# Nanobody mutations against a Certrevirus DUF2187 protein

The surface that the nanobody covered on this target, a DUF2187 domain-containing protein from Certrevirus, took in a strand rich in lysine and arginine, a short helix, and neighbouring loops and strands bearing aromatic and aliphatic side chains. All structures and binding outcomes here came from computation, and none was measured.

Target sequence: MQMNDFVGNPLTIGDEVVFTEYKRHGMTCGKIIGFSKTLHMAIIEYTSEGGSVRKTKKTSGYVVKVVK

Starting nanobody (VHH): QVQLQESGGGLVQAGGSLRLSCAASGNTSDIAVMGWYRQAPGKERELVASIDGLGFAYYADSVKGRFTISRDNAKNTVYLQMNSLKPEDTAVYYCAAITESFLESDDDEADYYQYWGQGTQVTVSS

Here is the predicted structure of the unmutated complex.
């Protein structure tokens, strides 16, 4: 399964990304750890402000790949 | 809670067009993604198209170029315009929705849409 980020770049497992969170200003950094074929969403692992490791699913419209 | 109401299904000849509608009601401000799934007899349910709150759309390869998903945020309604219909498009079409709060609270445990409509039959004759 292949997904693109907000600007059309392909996403791959291990990519660093920034994404938005519901009802929160700003962007959060995370890493692509997989994809849901059923939902057509990227699965992103990140560390919350409280320090816990969390996971979320995002569509292409809410994710941008970090290019260094 | 979100309720989904589909309409627009029916019988159409091959090459024809149909437009499906899905109206969302209830707590709709939190909806992250709406989509259309279809299920033909003896087959698994498959994602046909989806659209997020920013208007970014996904299409299954089998419908690209023929189907268009769109969203009217003022009416909380999603449409599926189906052109150049083929007999293999015959299926029950389901509207589905998933909320932002469900996605963020789920911590990647669910692999399904949270809310579903009852389905609408589309039949394409040759």
């Amino acid at each position: 399964m292949q997904m693109n980020d907000f600007v059309g770049n392909p996403l791959t497992i291990g990519d660093e990304v920034v994404f938005t969170e519901y009802k929160r200003h700003g962007m959060t950094c995370g890493k692509i750890i997989g994809f849901s074929k059923t939902l057509h969403m990227a699965i992103i692992e990140y560390t919350s402000e409280g320090g816990s490791v969390r996971k979320t699913k995002k569509t292409s419209g809410y994710v941008v790949k970090v290019v260094k | 809670q979100v309720q989904l109401q589909e309409s627009g299904g029916g019988l159409v000849q091959a090459g024809g067009s149909l437009r499906l509608s899905c109206a969302a009601s209830g707590n709709t401000s939190d909806i992250a993604v709406m989509g259309w799934y279809r299920q033909a007899p003896g087959k698994e349910r498959e994602l046909v198209a989806s659209i997020d709150g920013l208007g970014f759309a996904y299409y299954a390869d089998s419908v690209k170029g023929r189907f268009t998903i769109s969203r009217d945020n003022a009416k909380n309604t999603v449409y599926l315009q189906m052109n150049s219909l083929k007999p293999e498009d015959t299926a029950v079409y389901y509207c589905a929705a998933i909320t932002e709060s469900f996605l963020e609270s789920d911590d990647d445990e669910a692999d399904y849409y949270q809310y579903w409509g009852q389905g609408t039959q589309v039949t394409v004759s040759s």

Residues are numbered sequentially along each chain, not by an antibody scheme. A script chose the mutations, and each step was built on the running best and compared with it.

## Step 1: L103M

On a quick pass, L103M seemed to help predicted binding. In CDR3, Leu103 had rested against the target's Met41 and Lys57. Methionine kept those contacts and added a backbone-to-backbone hydrogen bond with Lys57, while the binder's Asp106 bonded to the backbone of target Lys55. An unbranched side chain may have let the loop settle closer to this strand. This design became the running best.

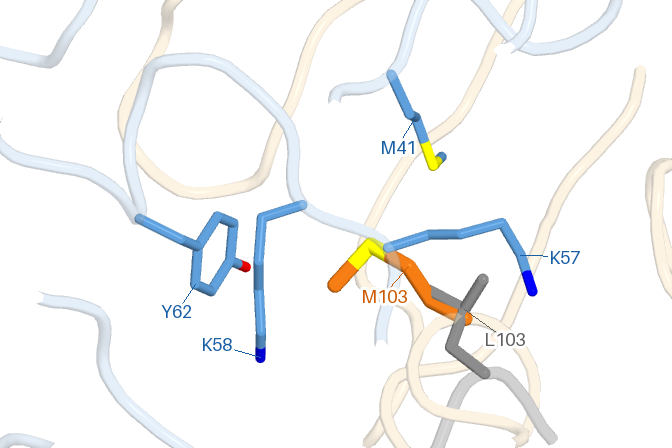
L103M with target Met41, Lys57, Lys58 and Tyr62, showing the old side chain in gray, the new one in orange and target residues in blue. Throughout, dashed lines are the polar contacts of just the one model drawn; the text goes by what most predictions agree on, which may be fewer bonds.

## Step 2: L54F

Computationally, the binder carrying L54F bound far more favorably than the running best. In CDR2, Leu54 had been touching Gly61 of the target's helix, and phenylalanine reached Tyr62 as well. Glycine leaves the helix backbone exposed, so a flat ring could plausibly lie over it while meeting the adjacent tyrosine. The mutation was carried forward.

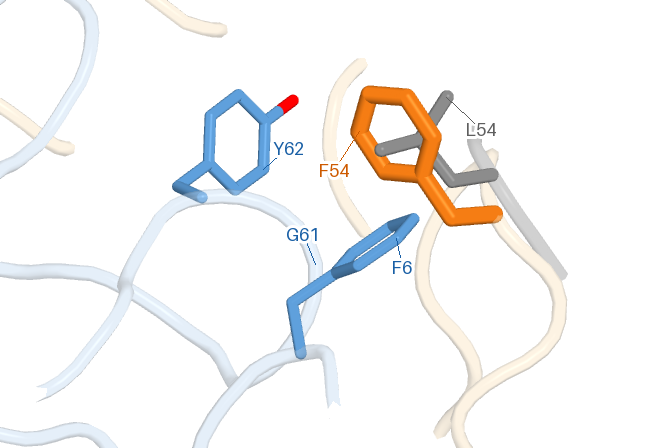
L54F with target Phe6, Gly61 and Tyr62.

## Step 3: Y58R, S101N and D106S

Introducing Y58R, S101N and D106S was predicted to lower binding sharply. In CDR2, Arg58 kept the tyrosine's contact with target His40, added hydrogen bonds to it and to the Gln2 backbone, and reached Met1. In CDR3, however, Asn101 drew back from target Tyr22, and Ser106 lost the aspartate's hold on target Arg54 and Lys55. Removing an acid beside a basic strand may have been costly, but no mutation was isolated. None was kept.

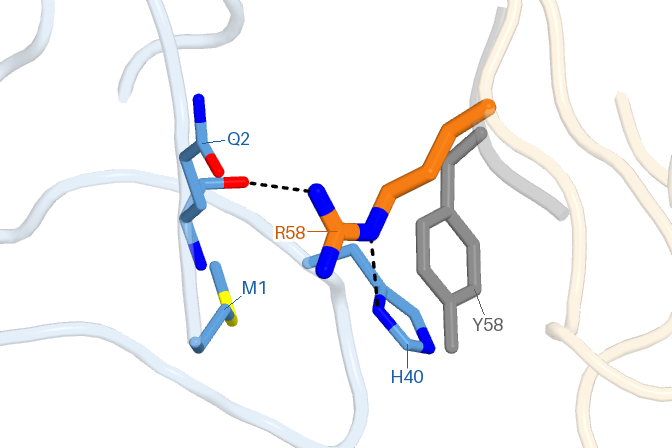
Y58R with target Met1, Gln2 and His40.

## Step 4: S101R

With S101R alone, the binder kept about the same predicted affinity. Serine and arginine both leaned on target Tyr22, so the longer side chain found no new partner. Hydrogen bonds to that residue appeared from the binder's Asp30 and Glu100, without evident benefit. The running best stayed as it was.

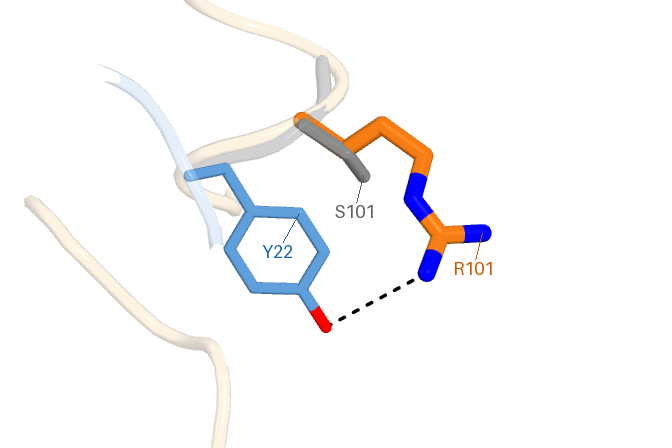
S101R with target Tyr22.

## Step 5: D52E, F56N and Y112Q

A first look at D52E, F56N and Y112Q suggested that they hurt predicted binding. In CDR2, Glu52 retained the aspartate's hydrogen bonds to target Thr59 and the Gly61 backbone but fitted less closely against Thr59. Phe56 had covered target Phe6, Ser60 and Gly61, whereas asparagine only grazed Ser60. CDR3 position 112 stayed marginal to target Leu39. Lost aromatic cover was one plausible cause among these changes, and the set was dropped.

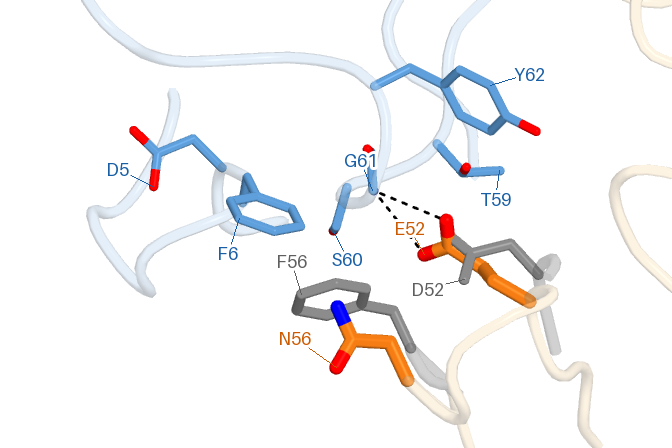
D52E and F56N with target Asp5, Phe6, Thr59, Ser60, Gly61 and Tyr62.

## Step 6: M103Q

In the models, the M103Q binder compared very unfavorably with the running best. Met103 by then lay against the target's Met41, Lys57, Lys58 and Tyr62. Glutamine preserved the Met41 and Lys57 contacts, including the backbone hydrogen bond, but lost Lys58 and Tyr62. Its length is similar, so the polar amide probably suited this largely nonpolar niche poorly. Methionine stayed.

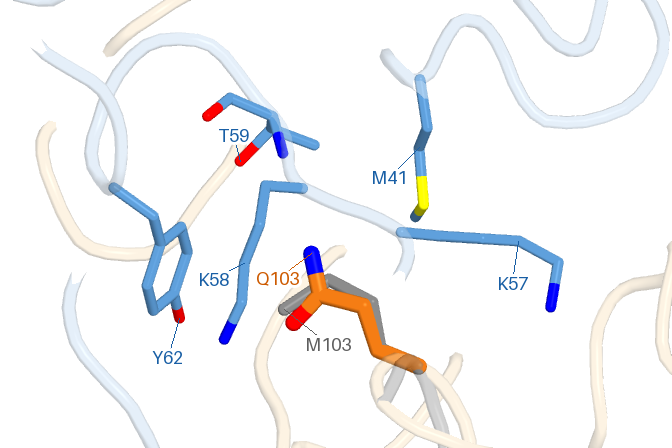
M103Q with target Met41, Lys57, Lys58, Thr59 and Tyr62.

## Step 7: G53R, S101R and S105N

Introducing G53R, S101R and S105N was expected to raise binding to the target. Gly53 in CDR2 had made no steady contact, while arginine lay against target Tyr62, which the binder's Ala32 now also met. Arg101 remained on target Tyr22, and Asn105 kept the serine's backbone hydrogen bond to target Lys57. Fuller enclosure of Tyr62 could explain the gain, although G53R was not tested alone. All three were carried forward.

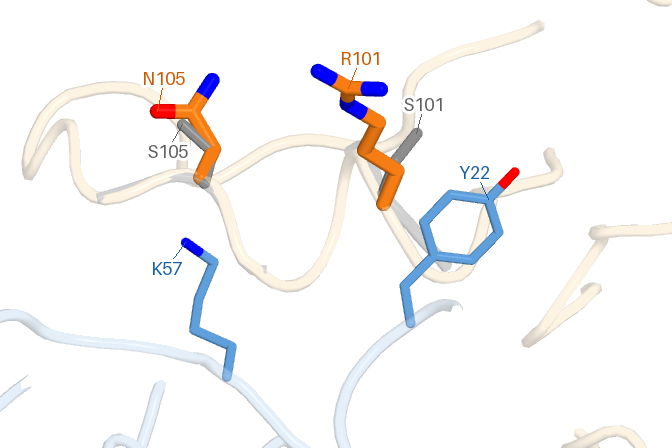
S105N and S101R with target Tyr22 and Lys57.

## Step 8: I98P

Putting I98P into the binder greatly lowered its predicted affinity. Ile98, at the base of CDR3, had pressed against target Met41, which proline scarcely reached. The binder's Val33 also left Met41, and Glu100 lost target Tyr62. Proline restricts the backbone and lacks an amide hydrogen, so it may have distorted the loop besides removing nonpolar cover. It was not kept.

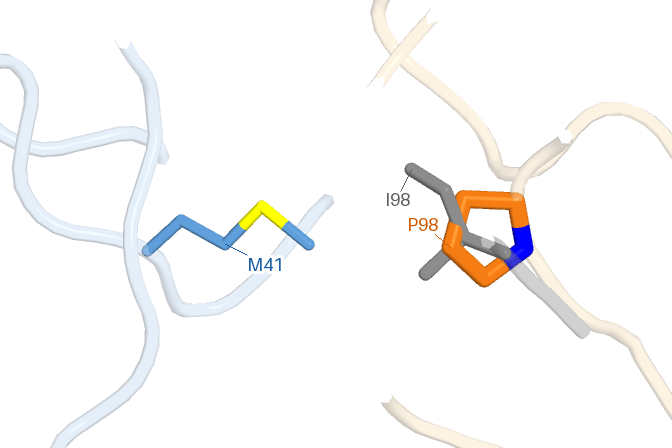
I98P with target Met41.

## Step 9: D52H, Y58Q and R101V

On a quick pass, D52H, Y58Q and R101V appeared to hurt predicted binding badly. His52 touched target Gly61 and Tyr62 but gave up the aspartate's hydrogen bonds to Thr59 and the Gly61 backbone. Gln58 only brushed target His40, where tyrosine had sat firmly, and Val101 still met target Tyr22. The CDR2 losses seemed the likelier cause, though they could not be separated. The running best was retained.

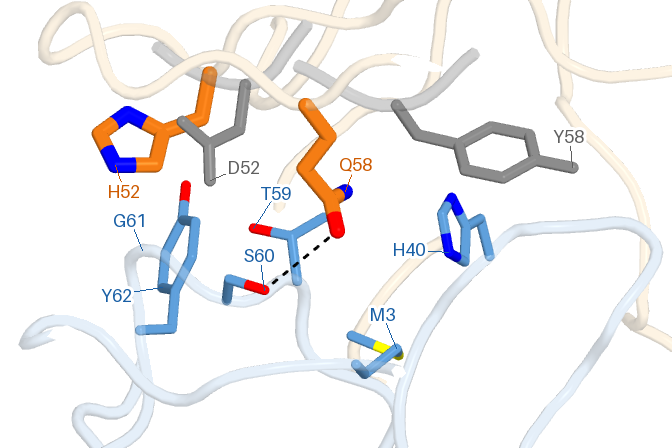
D52H and Y58Q with target Met3, His40, Thr59, Ser60, Gly61 and Tyr62.

## Step 10: M103L

Computationally, the binder carrying the reversion M103L bound less well than the running best. Leucine held only target Met41, losing Lys57, Lys58, Tyr62 and the backbone hydrogen bond. The binder's Asn105 also lost its bond to Lys57. As in step 1, nonpolar character alone seemed insufficient without methionine's reach and flexibility. The reversion was discarded.

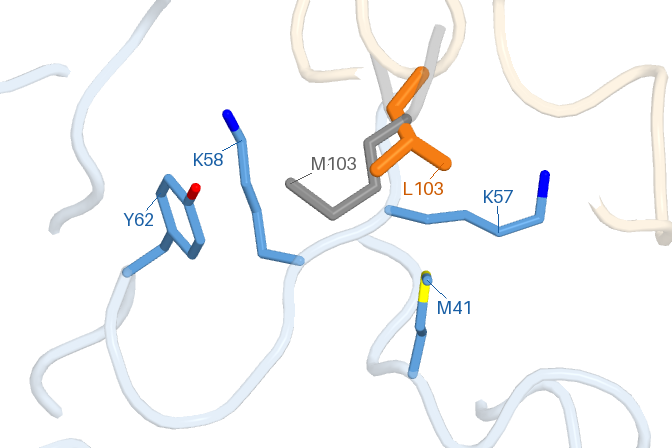
M103L with target Met41, Lys57, Lys58 and Tyr62.

## Step 11: A110G, Y112T and Y113F

Introducing A110G, Y112T and Y113F late in CDR3 was predicted to leave binding largely intact. Gly110 lost the alanine's backbone hydrogen bond to target Lys57, Thr112 stayed peripheral, and Phe113 met target Leu39 as tyrosine had, suggesting that the hydroxyl was dispensable. The salt bridge from binder Asp108 to target Lys55 also disappeared, so this stretch seemed to tolerate some loosening. The running best did not change.

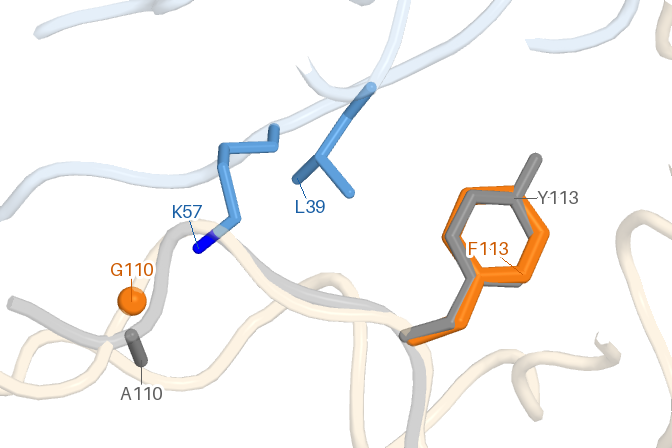
Y113F and A110G with target Leu39 and Lys57.

## Step 12: F54R

Placing F54R in the binder reduced its computed affinity. The arginine still covered target Gly61 and reached Phe6, but let go of Tyr62. A flexible, charged chain was apparently a poor substitute for a ring spanning the helix surface. Phenylalanine stayed.

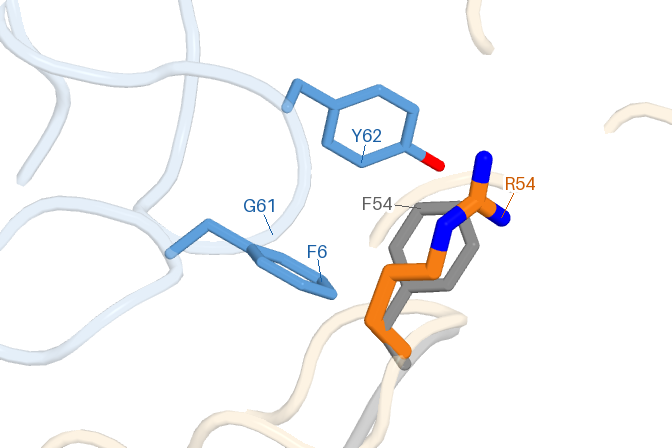
F54R with target Phe6, Gly61 and Tyr62.

## Step 13: M103Y

At first look, M103Y seemed to do major harm to predicted binding. Tyrosine kept target Met41 and Lys57 and reached Leu39, but lost Lys58 and Tyr62, and its backbone hydrogen bond moved from Lys57 to Thr56. The binder's Glu104 also lost its salt bridge to target Lys58. The rigid ring probably pushed CDR3 out of place along the strand, and the mutation was dropped.

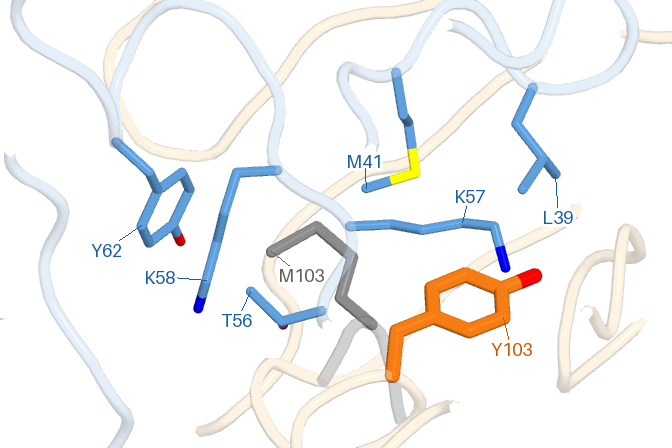
M103Y with target Leu39, Met41, Thr56, Lys57, Lys58 and Tyr62.

## Step 14: A32L

The binder carrying A32L was modelled to bind far less favorably than the running best. Both side chains at this CDR1 position touched target Tyr62. With leucine, though, the binder's Asp30 lost its hydrogen bond to Tyr22, Ile98 left Met41, and Met103 lost its backbone bond to Lys57. These scattered losses suggested that extra bulk in a tight space had shifted the binder. Alanine stayed.

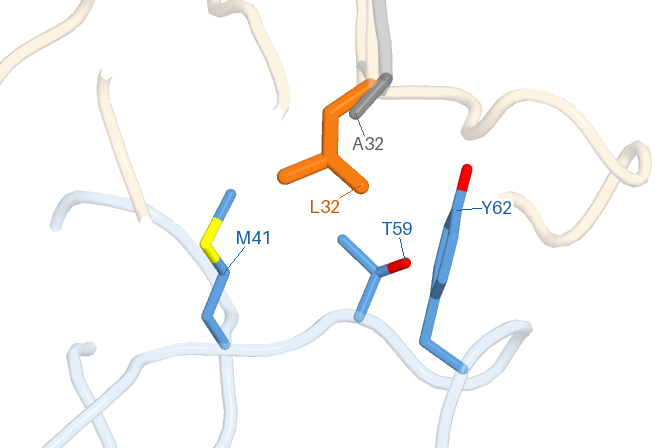
A32L with target Met41, Thr59 and Tyr62.

## Step 15: F54T

Introducing F54T was expected to weaken binding. Threonine touched target Gly61 but fell short of Tyr62. The binder's Asp52 gained contact with that tyrosine, while Ala32 lost its contact and Glu100 its hydrogen bond. As with leucine and arginine, a side chain without a ring seemed to cover the helix less well. It was not carried forward.

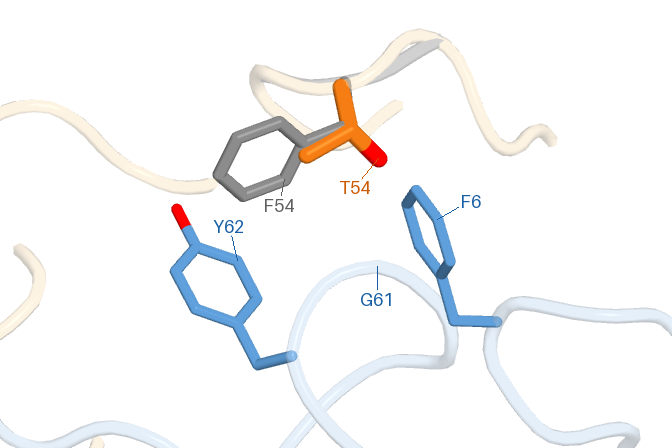
F54T with target Phe6, Gly61 and Tyr62.

## Step 16: D52E

On its own, D52E lowered the binder's predicted affinity. Glutamate retained the aspartate's interactions with target Thr59 and Gly61 and even added a hydrogen bond to the Ser60 backbone, while the binder's Val33 lost target Met41. The local contacts did not explain the decline, though the longer chain may have nudged the partners apart. Aspartate stayed.

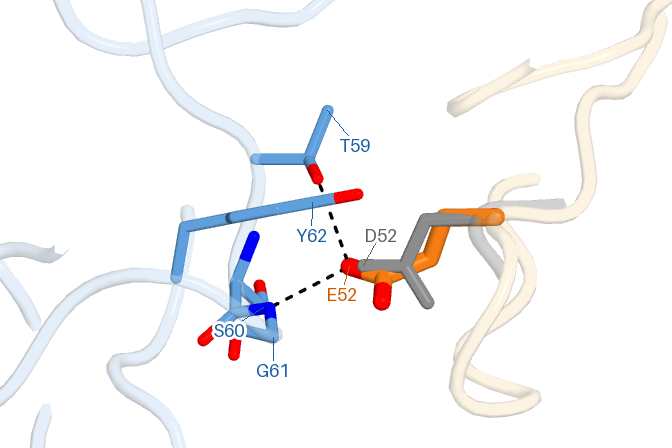
D52E with target Thr59, Ser60, Gly61 and Tyr62.

## Step 17: R101S

On a quick pass, R101S seemed neutral for predicted binding. Serine met target Tyr22 just as arginine had, and no other contact changed. Together with step 4, this suggested that the gain in step 7 came from G53R, S105N or both. The running best kept Arg101.

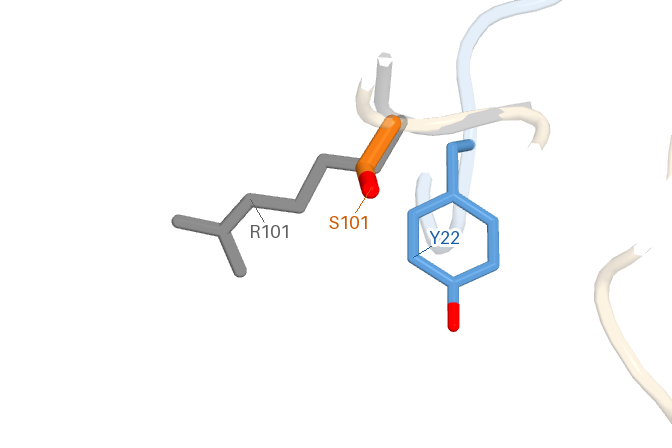
R101S with target Tyr22.

## Step 18: R53E, E104Y and D111V

Computationally, the binder carrying R53E, E104Y and D111V compared unfavorably with the running best. Glu53 stayed against target Tyr62 and added a hydrogen bond to it. Tyr104 kept target Glu21 and Tyr22 but lost the glutamate's salt bridge to Lys58 and its bond to the Tyr22 backbone. Val111 traded side-chain hydrogen bonds to target Ser36 and Thr38 for a backbone bond to Thr38. Removing the CDR3 acids may have been responsible, but none of these mutations was isolated, and none was kept.

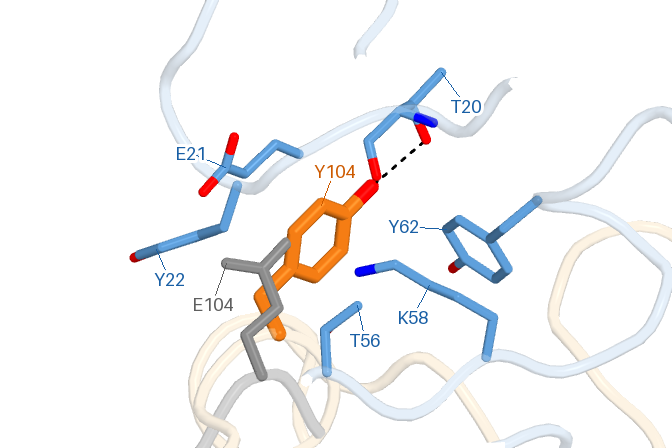
E104Y with target Thr20, Glu21, Tyr22, Thr56, Lys58 and Tyr62.

## The final design

The best design overall came from step 7 and carried G53R, L54F, S101R, L103M and S105N. It was predicted to bind far better than the starting nanobody, with a confidently modelled interface.

Final sequence: QVQLQESGGGLVQAGGSLRLSCAASGNTSDIAVMGWYRQAPGKERELVASIDRFGFAYYADSVKGRFTISRDNAKNTVYLQMNSLKPEDTAVYYCAAITERFMENDDDEADYYQYWGQGTQVTVSS

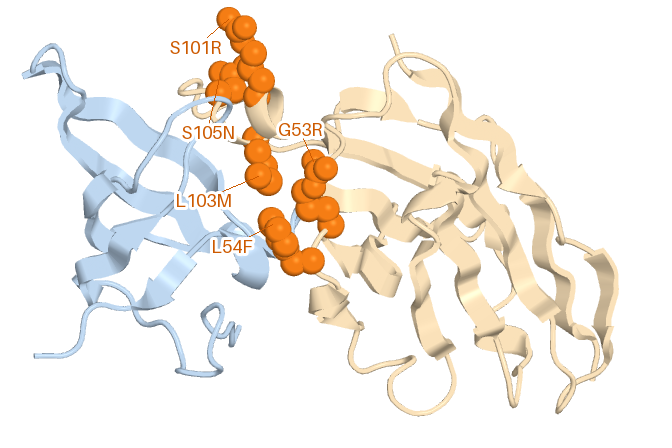
The whole final complex, with the target in pale blue, the binder in pale orange and side chains that differ from the start as orange spheres.

## What this target wants from a binder

The predictions favored close cover of the target's Met41, Gly61 and Tyr62. At binder position 103, flexible, nonpolar methionine did better than branched, polar or aromatic alternatives. Position 54 favored an aromatic ring over the helix, position 32 a small alanine rather than leucine, and position 98 isoleucine rather than proline. At position 52, the short aspartate bonding to target Thr59 and Gly61 was preferred to glutamate.

Evidence from grouped mutations was less certain. It supported the binder's aromatic Phe56 and Tyr58 against target Phe6 and His40, and Arg53 beside target Tyr62. It also supported acidic binder residues: Glu104 and Asp106 along the basic strand, and Asp111 at target Ser36 and Thr38. Position 101 accepted serine or arginine, and positions 110, 112 and 113 tolerated the changes tried.

The models argued against crowding Tyr62, stiffening the base of CDR3, or giving up nonpolar contact for polar groups. Extra hydrogen bonds did not reliably improve predicted binding when the surrounding fit was lost.